The starting design is a 63-residue minibinder against a DUF4304 domain-containing protein from Pseudomonas.

Target: MPSPFQQLCAELTAVLTPALVAAGYRAPGIPFDRHNVCYEFRREAAHGRETIAILFNRRRSAGFGVQLFIEPPVGLAELERRGGTLLVGTLSPSRTLWPFPVRTFGQRPGLLARLRGRAAPSPAEAVRALLALLPEVEAWWGEPGSSPHIVVGTLRYPGRQGNS

Starting binder: MTFDFDDLDAESERLADRFAADADDPESRAMKRLRFRLMEMQALLGGPDRKRARELAAEFFSR

Computed backbone of the complex, before any changes:
């Protein structure tokens, strides 16, 4: 019987990947498995590469985060070198109006909730929740900002020019 | 609502650099550093403090 993590990897491969490829994203070049922690679906656009990153919460976790960013056309290395900012949207299955903490997909309930018998969403339910939010993701590419299920963070790059 | 994920934390930069050290080209190294910061951000938004978030991110070093 496959573990919840193995079921998640199968669901990401069999369900999420074809849906995103049909929407124009290129799939990650590596399989979803225990050997990797971050997977990027990328779609080229005039303003850069629209990227949906899938991040397992920990090794062999059936919970995962989804983060959104647009890689600049000049590339990440140039952003690091000259300095600047990268907006990162963290997508959550729960509305983020007043969120602390921000929940991930398939996240196990907290210790107290587990003592009350709450269960984690199944892998199929977690992937379905992500698919249901793709319209919000598509809107975000055109106007990056906070929205009901996306918390925006700013990653700052001070520059790495060395002698400037 | 937007939050700043300030990268002035030298320990986070050291770990990200270590995670990226096996990549040969600048773009691959930059991407590996970004992955570390994304994992750290994800963990921090989930509620742990910065040190704990960094530790969770570091668990995903290469095999």
């Amino acid at each position: 019987m496959p573990s919840p993590f193995q079921q998640l990897c199968a669901e990401l491969t069999a369900v999420l990947t074809p849906a995103l490829v049909a929407a124009g994203y290129r799939a990650p070049g590596i399989p979803f498995d225990r050997h990797n922690v971050c997977y990027e679906f990328r779609r080229e656009a005039a303003h850069g590469r629209e990227t949906i990153a899938i991040l397992f919460n920990r090794r062999r976790s059936a919970g995962f985060g989804v983060q959104l960013f647009i890689e600049p056309p000049v590339g990440l290395a140039e952003l690091e070198r000259r300095g600047g900012t990268l907006l990162v949207g963290t997508l959550s299955p729960s509305r983020t109006l007043w969120p602390f903490p921000v929940r991930t997909f398939g996240q196990r309930p907290g210790l107290l909730a587990r003592l009350r018998g709450r269960a984690a969403p199944s892998p199929a339910e977690a992937v379905r929740a992500l698919l249901a939010l793709l319209p919000e993701v598509e809107a975000w590419w055109g106007e990056p900002g906070s929205s009901p299920h996306i918390v925006v963070g700013t990653l700052r790059y001070p520059g790495r020019q060395g002698n400037s | 609502m937007t939050f700043d994920f300030d990268d002035l934390d030298a320990e986070s930069e050291r770990l990200a650099d270590r995670f990226a050290a096996d990549a040969d080209d600048p773009e691959s190294r930059a991407m590996k550093r970004l992955r570390f910061r994304l994992m750290e951000m994800q963990a921090l938004l989930g509620g742990p403090d910065r040190k704990r978030a960094r530790e969770l991110a570091a668990e995903f070093f290469s095999r």

The binder's second helix lies across the target's strands, with Leu34, Leu38, Met41 and Leu45 on a largely nonpolar surface. Near the binder's N-terminus, Phe3 and Phe5 pair backbone to backbone with the target strand carrying Val152 and Thr154, while its third helix reaches the target's Asn57 to Arg59 loop. All structures and binding effects described here are computed, and none is measured. Each variant is compared with the parent, the best design so far, and residues belong to the binder unless assigned to the target.

The first variant changes aspartate 4 to proline, aspartate 17 to leucine, leucine 34 to valine and leucine 38 to phenylalanine. The aspartates pair with target Arg156 and Arg160, and both leucines touch target Phe69. It ranks far worse. Both salt bridges vanish, Val34 hardly reaches the target, and Phe38 extends to target Ala53 and Leu155. Resizing two central side chains together may spoil the fit.

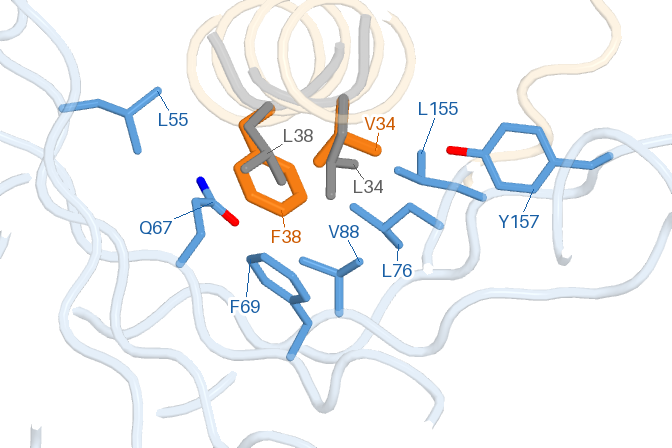
Leucine 38 to phenylalanine and leucine 34 to valine near target Phe69 and Leu76, with old side chains gray, new ones orange and target residues blue. The close-ups each come from a single predicted structure, whose polar contacts are dashed; the text counts only contacts that most of the models share.

Proline 48 to lysine alters a loop residue with no stable target contact. The variant ranks better and becomes the parent. Lys48 makes no lasting contact either, but Glu59 gains a salt bridge to target Arg58, perhaps because a freer loop lets the third helix shift.

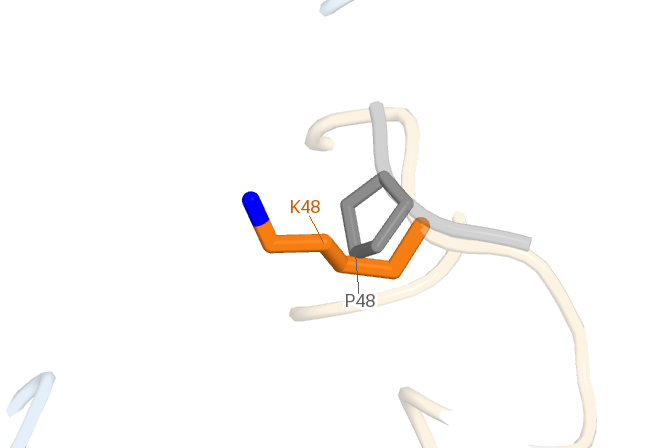
Proline 48 to lysine, with no target residue close enough to draw.

Next come aspartate 17 to glutamine, leucine 34 to methionine, arginine 35 to serine and leucine 45 to tyrosine, at positions touching target Arg160, Phe69, Glu40 and Val102, respectively. This combination comes out behind in the prediction. Tyr45 adds hydrogen bonds to the backbone of target Val152 and Gly153, but Gln17 and Ser35 lose their salt bridges. Leaving target Glu40 without a positive partner may contribute.

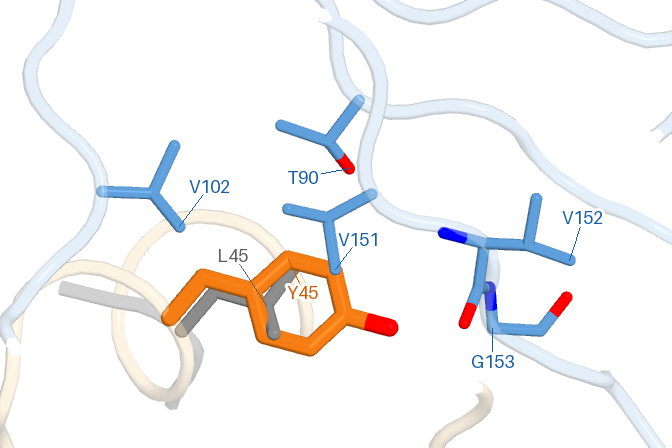
Leucine 45 to tyrosine near target Val102, Val152 and Gly153.

Another variant combines aspartate 7 to tyrosine, glutamate 27 to isoleucine, glycine 47 to isoleucine and arginine 63 to tryptophan. Glu27 hydrogen-bonds to the backbone of target Leu76 and Ala77, while the others lie by target Arg156, Pro101 and Arg59. It ranks far worse, and the binder cannot be placed reliably. Isoleucine cannot cap the target helix as Glu27 appears to, though any of the mutations could be responsible.

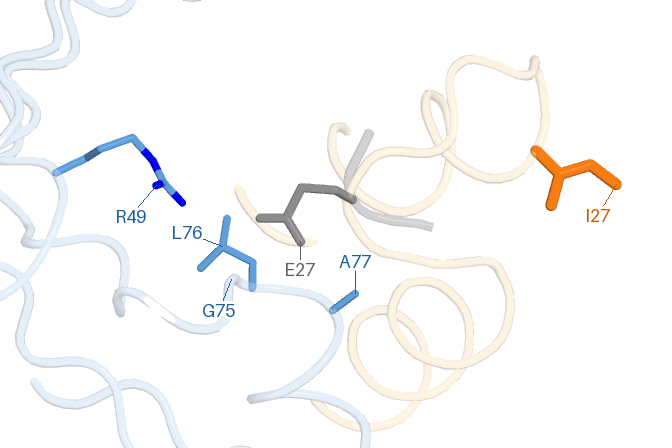
Glutamate 27 to isoleucine, overlaid on the parent's pose, near target Leu76 and Ala77.

Aspartate 4 to methionine, arginine 33 to lysine, methionine 41 to isoleucine and leucine 44 to proline are tested together. Asp4 grazes target Thr154, Arg33 pairs with target Glu80, Met41 rests on target Val88 and Gly153, and Leu44 has no regular partner. The result ranks worse. Lys33 keeps the salt bridge, and Ile41 shifts to target Leu155. Proline, lacking a backbone hydrogen-bond donor, plausibly distorts the central helix.

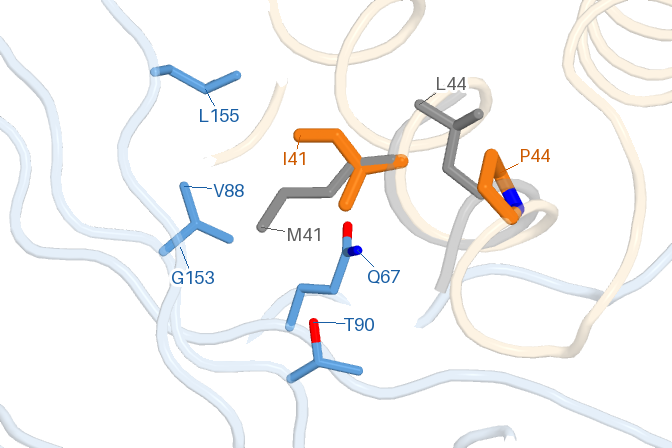
Methionine 41 to isoleucine and leucine 44 to proline near target Val88 and Leu155.

Threonine 2 to arginine replaces a residue that brushes target Ser146 and Val152. The ranking is essentially unchanged. Arg2 also makes only glancing contacts, suggesting that this side chain contributes little.

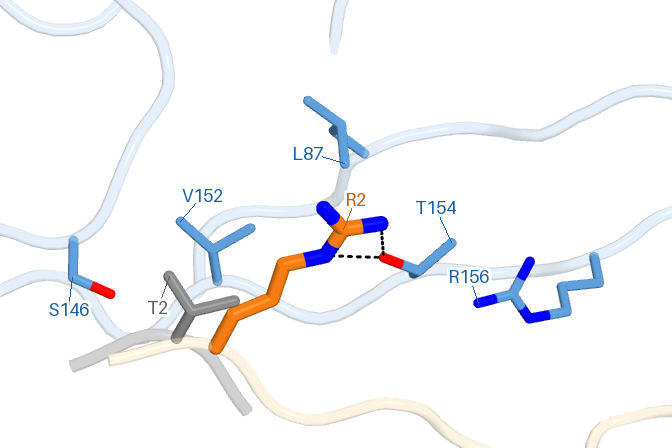
Threonine 2 to arginine near target Leu87, Ser146 and Val152.

The same mutation is then joined by glutamate 13 to glutamine, glutamate 40 to leucine and glycine 46 to glutamine. Glu13 skims target Arg160, Gly46 skims target Pro101 and Val102, and binder Glu40 has no stable contact. This variant comes out about level. Gln46 hydrogen-bonds to target Asn57 and Arg2 meets target Leu87, gains possibly offset by the loss of Glu59's salt bridge.

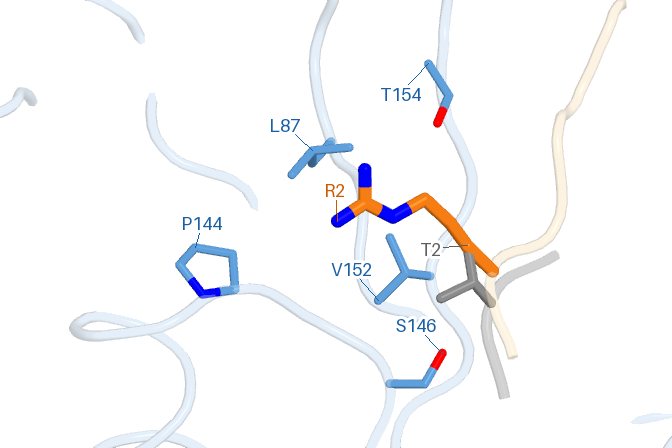
Threonine 2 to arginine near target Leu87, Pro144 and Val152.

Arginine 37 to aspartate, glycine 46 to glutamine, leucine 56 to isoleucine and phenylalanine 60 to methionine follow. Arg37 contacts target Leu155 and Arg156, Gly46 and Leu56 graze the surface, and Phe60 lies on target Val37 and the Asn57 to Arg59 loop. The variant comes out ahead in the prediction, and all four mutations pass into the new parent. Gln46 again bonds to target Asn57, Ile56 settles against target Arg58, and Met60 adds contact with target Phe56 and a backbone hydrogen bond to target Arg59. A closer fit around this loop is a likely reason, although no mutation is isolated.

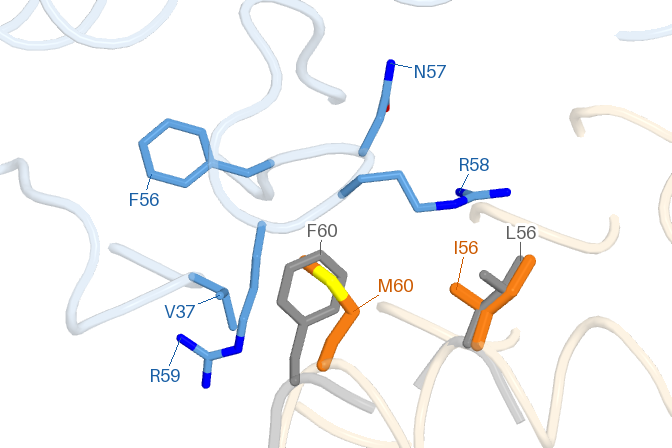
Phenylalanine 60 to methionine and leucine 56 to isoleucine near target Val37, Phe56 and Arg58.

The next set is methionine 1 to serine, leucine 34 to arginine, leucine 45 to isoleucine and phenylalanine 61 to methionine. The original residues touch target Trp98, Phe69, Val102 and Cys38, respectively. It ranks about the same. Arg34 retains contact with target Phe69 and Leu76 and pairs with target Glu40 and Glu71, which may compensate as Met61 disengages and Arg35 loses its salt bridge.

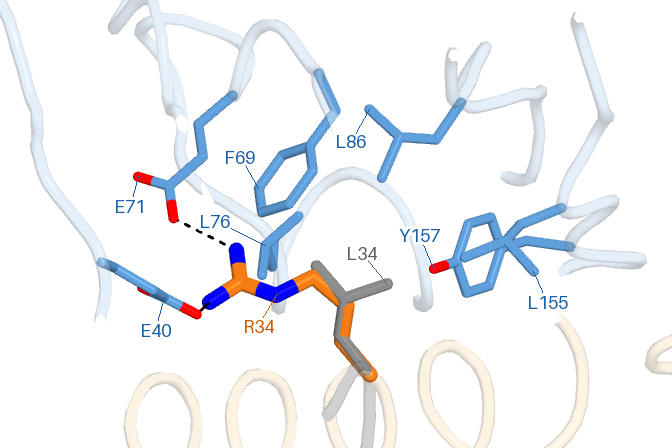
Leucine 34 to arginine near target Glu40, Phe69 and Glu71.

Threonine 2 to arginine is tried alone on this parent, where Thr2 lightly touches target Trp98, Ser146 and Val152. Neither design clearly leads. Arg2 only brushes target Val152, consistent with a peripheral position.

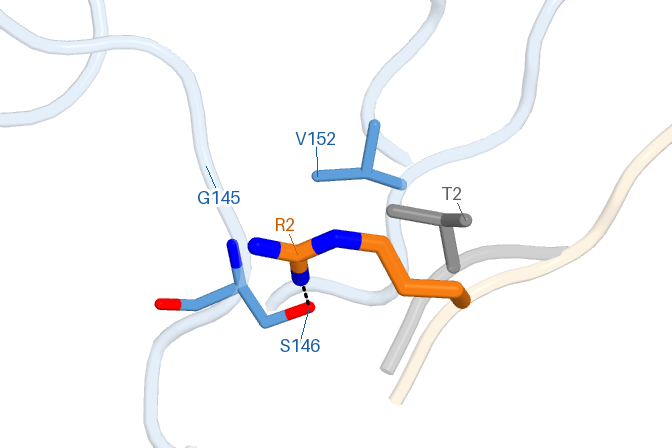
Threonine 2 to arginine near target Gly145, Ser146 and Val152.

Threonine 2 to arginine and glutamate 40 to leucine then accompany phenylalanine 3 to proline and methionine 60 to arginine. Phe3 touches target Trp98 and pairs with the target strand, while Met60 covers target Val37 and Phe56. The variant falls behind in the prediction. Pro3 loses the strand pairing, as expected without a backbone NH, and Arg60 loses both nonpolar contacts while bringing positive charge near target Arg58. Either could account for the decline.

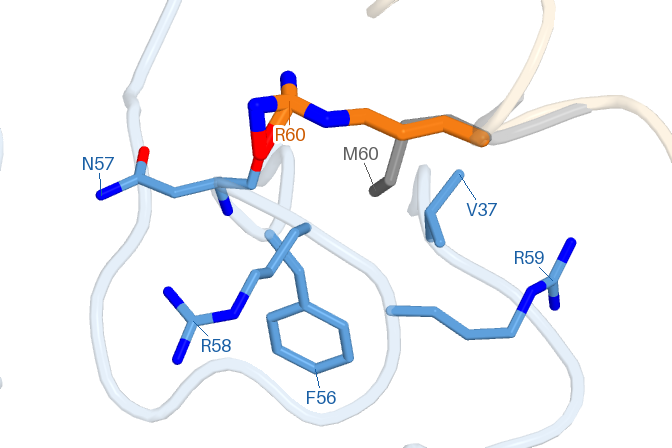
Methionine 60 to arginine near target Val37, Asn57 and Arg58.

Aspartate 37 to arginine restores the starting residue at a position resting on target Leu155. The ranking hardly moves. Arg37 adds contact with target Tyr157 and a hydrogen bond to the backbone of target Arg156, while Glu13 and Arg33 lose contacts with target Arg160. Asp37 therefore seems unnecessary for the earlier gain.

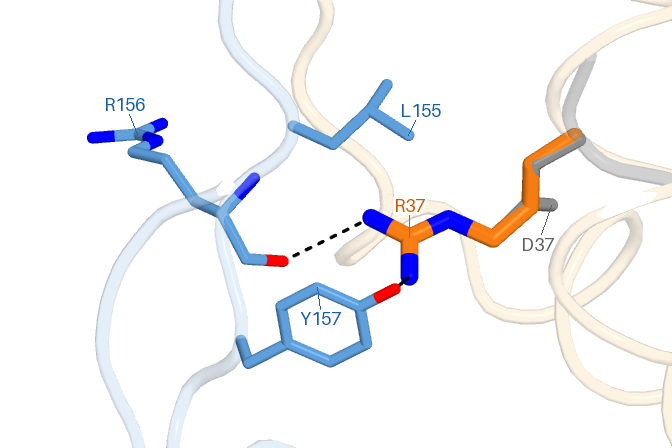
Aspartate 37 to arginine near target Leu155, Arg156 and Tyr157.

Aspartate 17 to asparagine neutralizes a salt-bridge partner of target Arg160. Variant and parent rank about equally. Asn17 holds no stable contact, so the bridge appears dispensable, perhaps because Glu13 pairs with the same arginine.

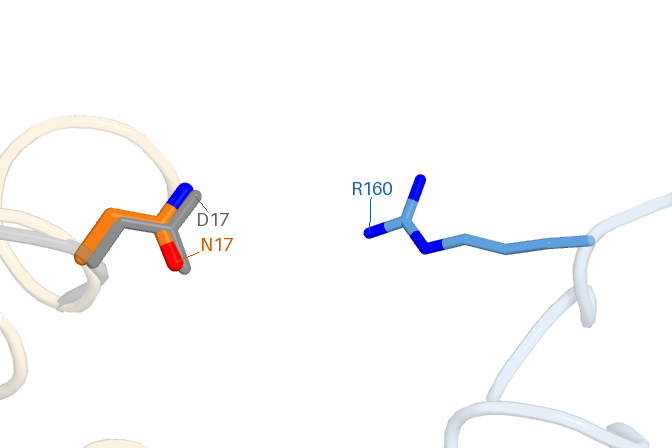
Aspartate 17 to asparagine near target Arg160.

Phenylalanine 3 to aspartate changes the residue that lies on target Trp98 and bonds to the backbone of target Val152 and Thr154. This mutation ranks worse. Asp3 disengages, and Met1 loses its hydrogen bond to target Ser146. The aromatic ring probably helps hold the N-terminal segment in place for strand pairing.

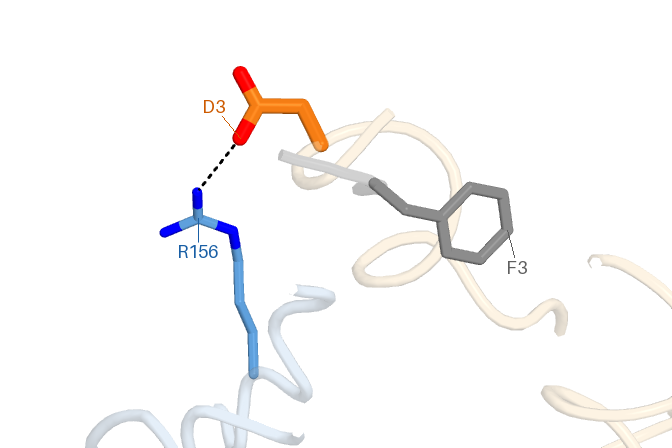
Phenylalanine 3 to aspartate, with the parent overlaid on the new pose and target Arg156 drawn.

Methionine 31 to arginine replaces a side chain lying against target Glu40 and Leu76. The prediction is roughly a tie. Arg31 forms salt bridges with target Glu40 and Glu71 but also approaches target Arg42, whose repulsion may cancel the benefit.

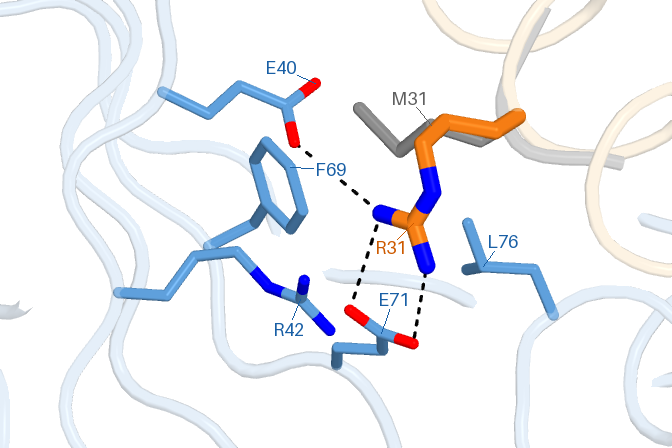
Methionine 31 to arginine near target Glu40, Arg42 and Glu71.

Proline 26 to isoleucine alters a residue early in the second helix that just reaches target Ala77. It comes out behind the parent. Ile26 makes the same faint contact, while distant Met1 and Asp6 lose theirs. The local contacts do not explain the result.

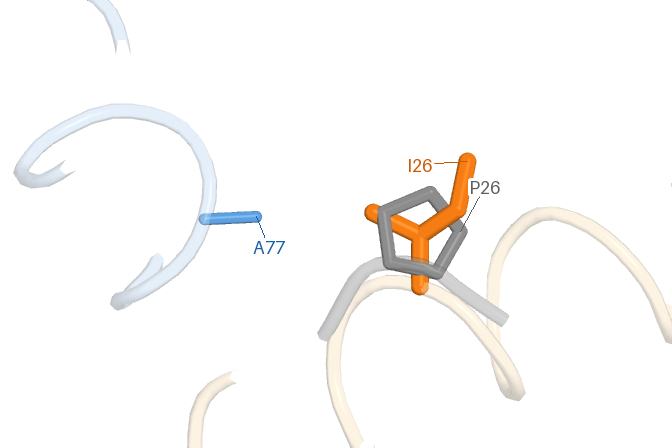
Proline 26 to isoleucine near target Ala77.

Alanine 30 to leucine, arginine 33 to asparagine, leucine 38 to lysine and phenylalanine 61 to isoleucine are introduced together. Ala30 and Arg33 meet target Glu80, Leu38 sits on target Gln67, Phe69 and Val88, and Phe61 touches target Val37 and Cys38. The variant ranks far worse, with no dependable placement on the target. Burying a charge at position 38 and crowding position 30 are plausible causes that cannot be separated here.

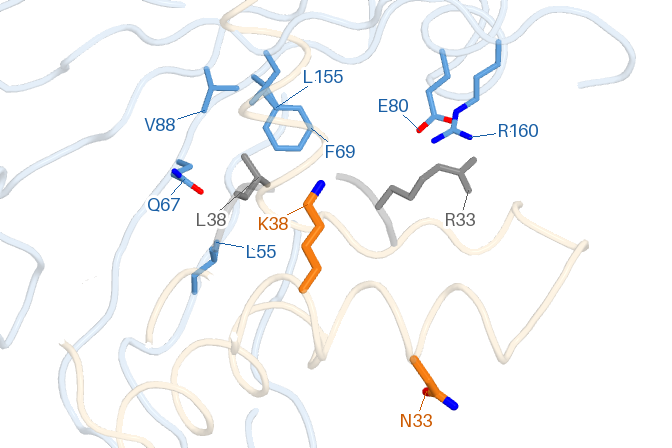
Leucine 38 to lysine and arginine 33 to asparagine, overlaid on the parent's pose, near target Phe69, Glu80 and Val88.

The best design overall carries proline 48 to lysine, arginine 37 to aspartate, glycine 46 to glutamine, leucine 56 to isoleucine and phenylalanine 60 to methionine. It ranks better than the start, and its interface is predicted with confidence.

Final binder: MTFDFDDLDAESERLADRFAADADDPESRAMKRLRFDLMEMQALLQGKDRKRAREIAAEMFSR

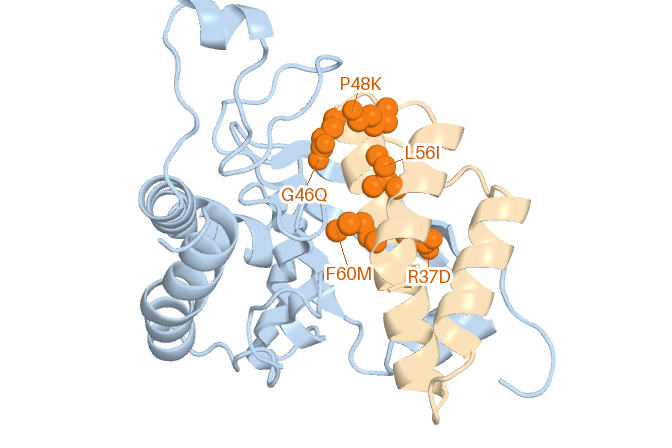
The final complex, with the target pale blue, the binder pale orange and side chains that differ from the start as orange spheres.

Against this target, the predictions favor a helix presenting nonpolar Leu38, Met41 and Leu45 to the target's strands, with a side chain at position 34 long enough to reach target Phe69. They favor keeping aromatic Phe3 and its backbone pairing, along with Pro26. Evidence from combined mutations also supports Glu27 at the start of the target helix and a positive partner for target Glu40. The gains arise around the target's Asn57 to Arg59 loop, with lysine replacing proline at position 48 and with polar Gln46 and nonpolar Ile56 and Met60 as a group. Extra salt bridges from positions 31 and 34 bring no clear predicted advantage. Aspartate at position 3 is disfavored, and so, less certainly, are proline at 3 or 44, lysine or phenylalanine at 38, and arginine at 60.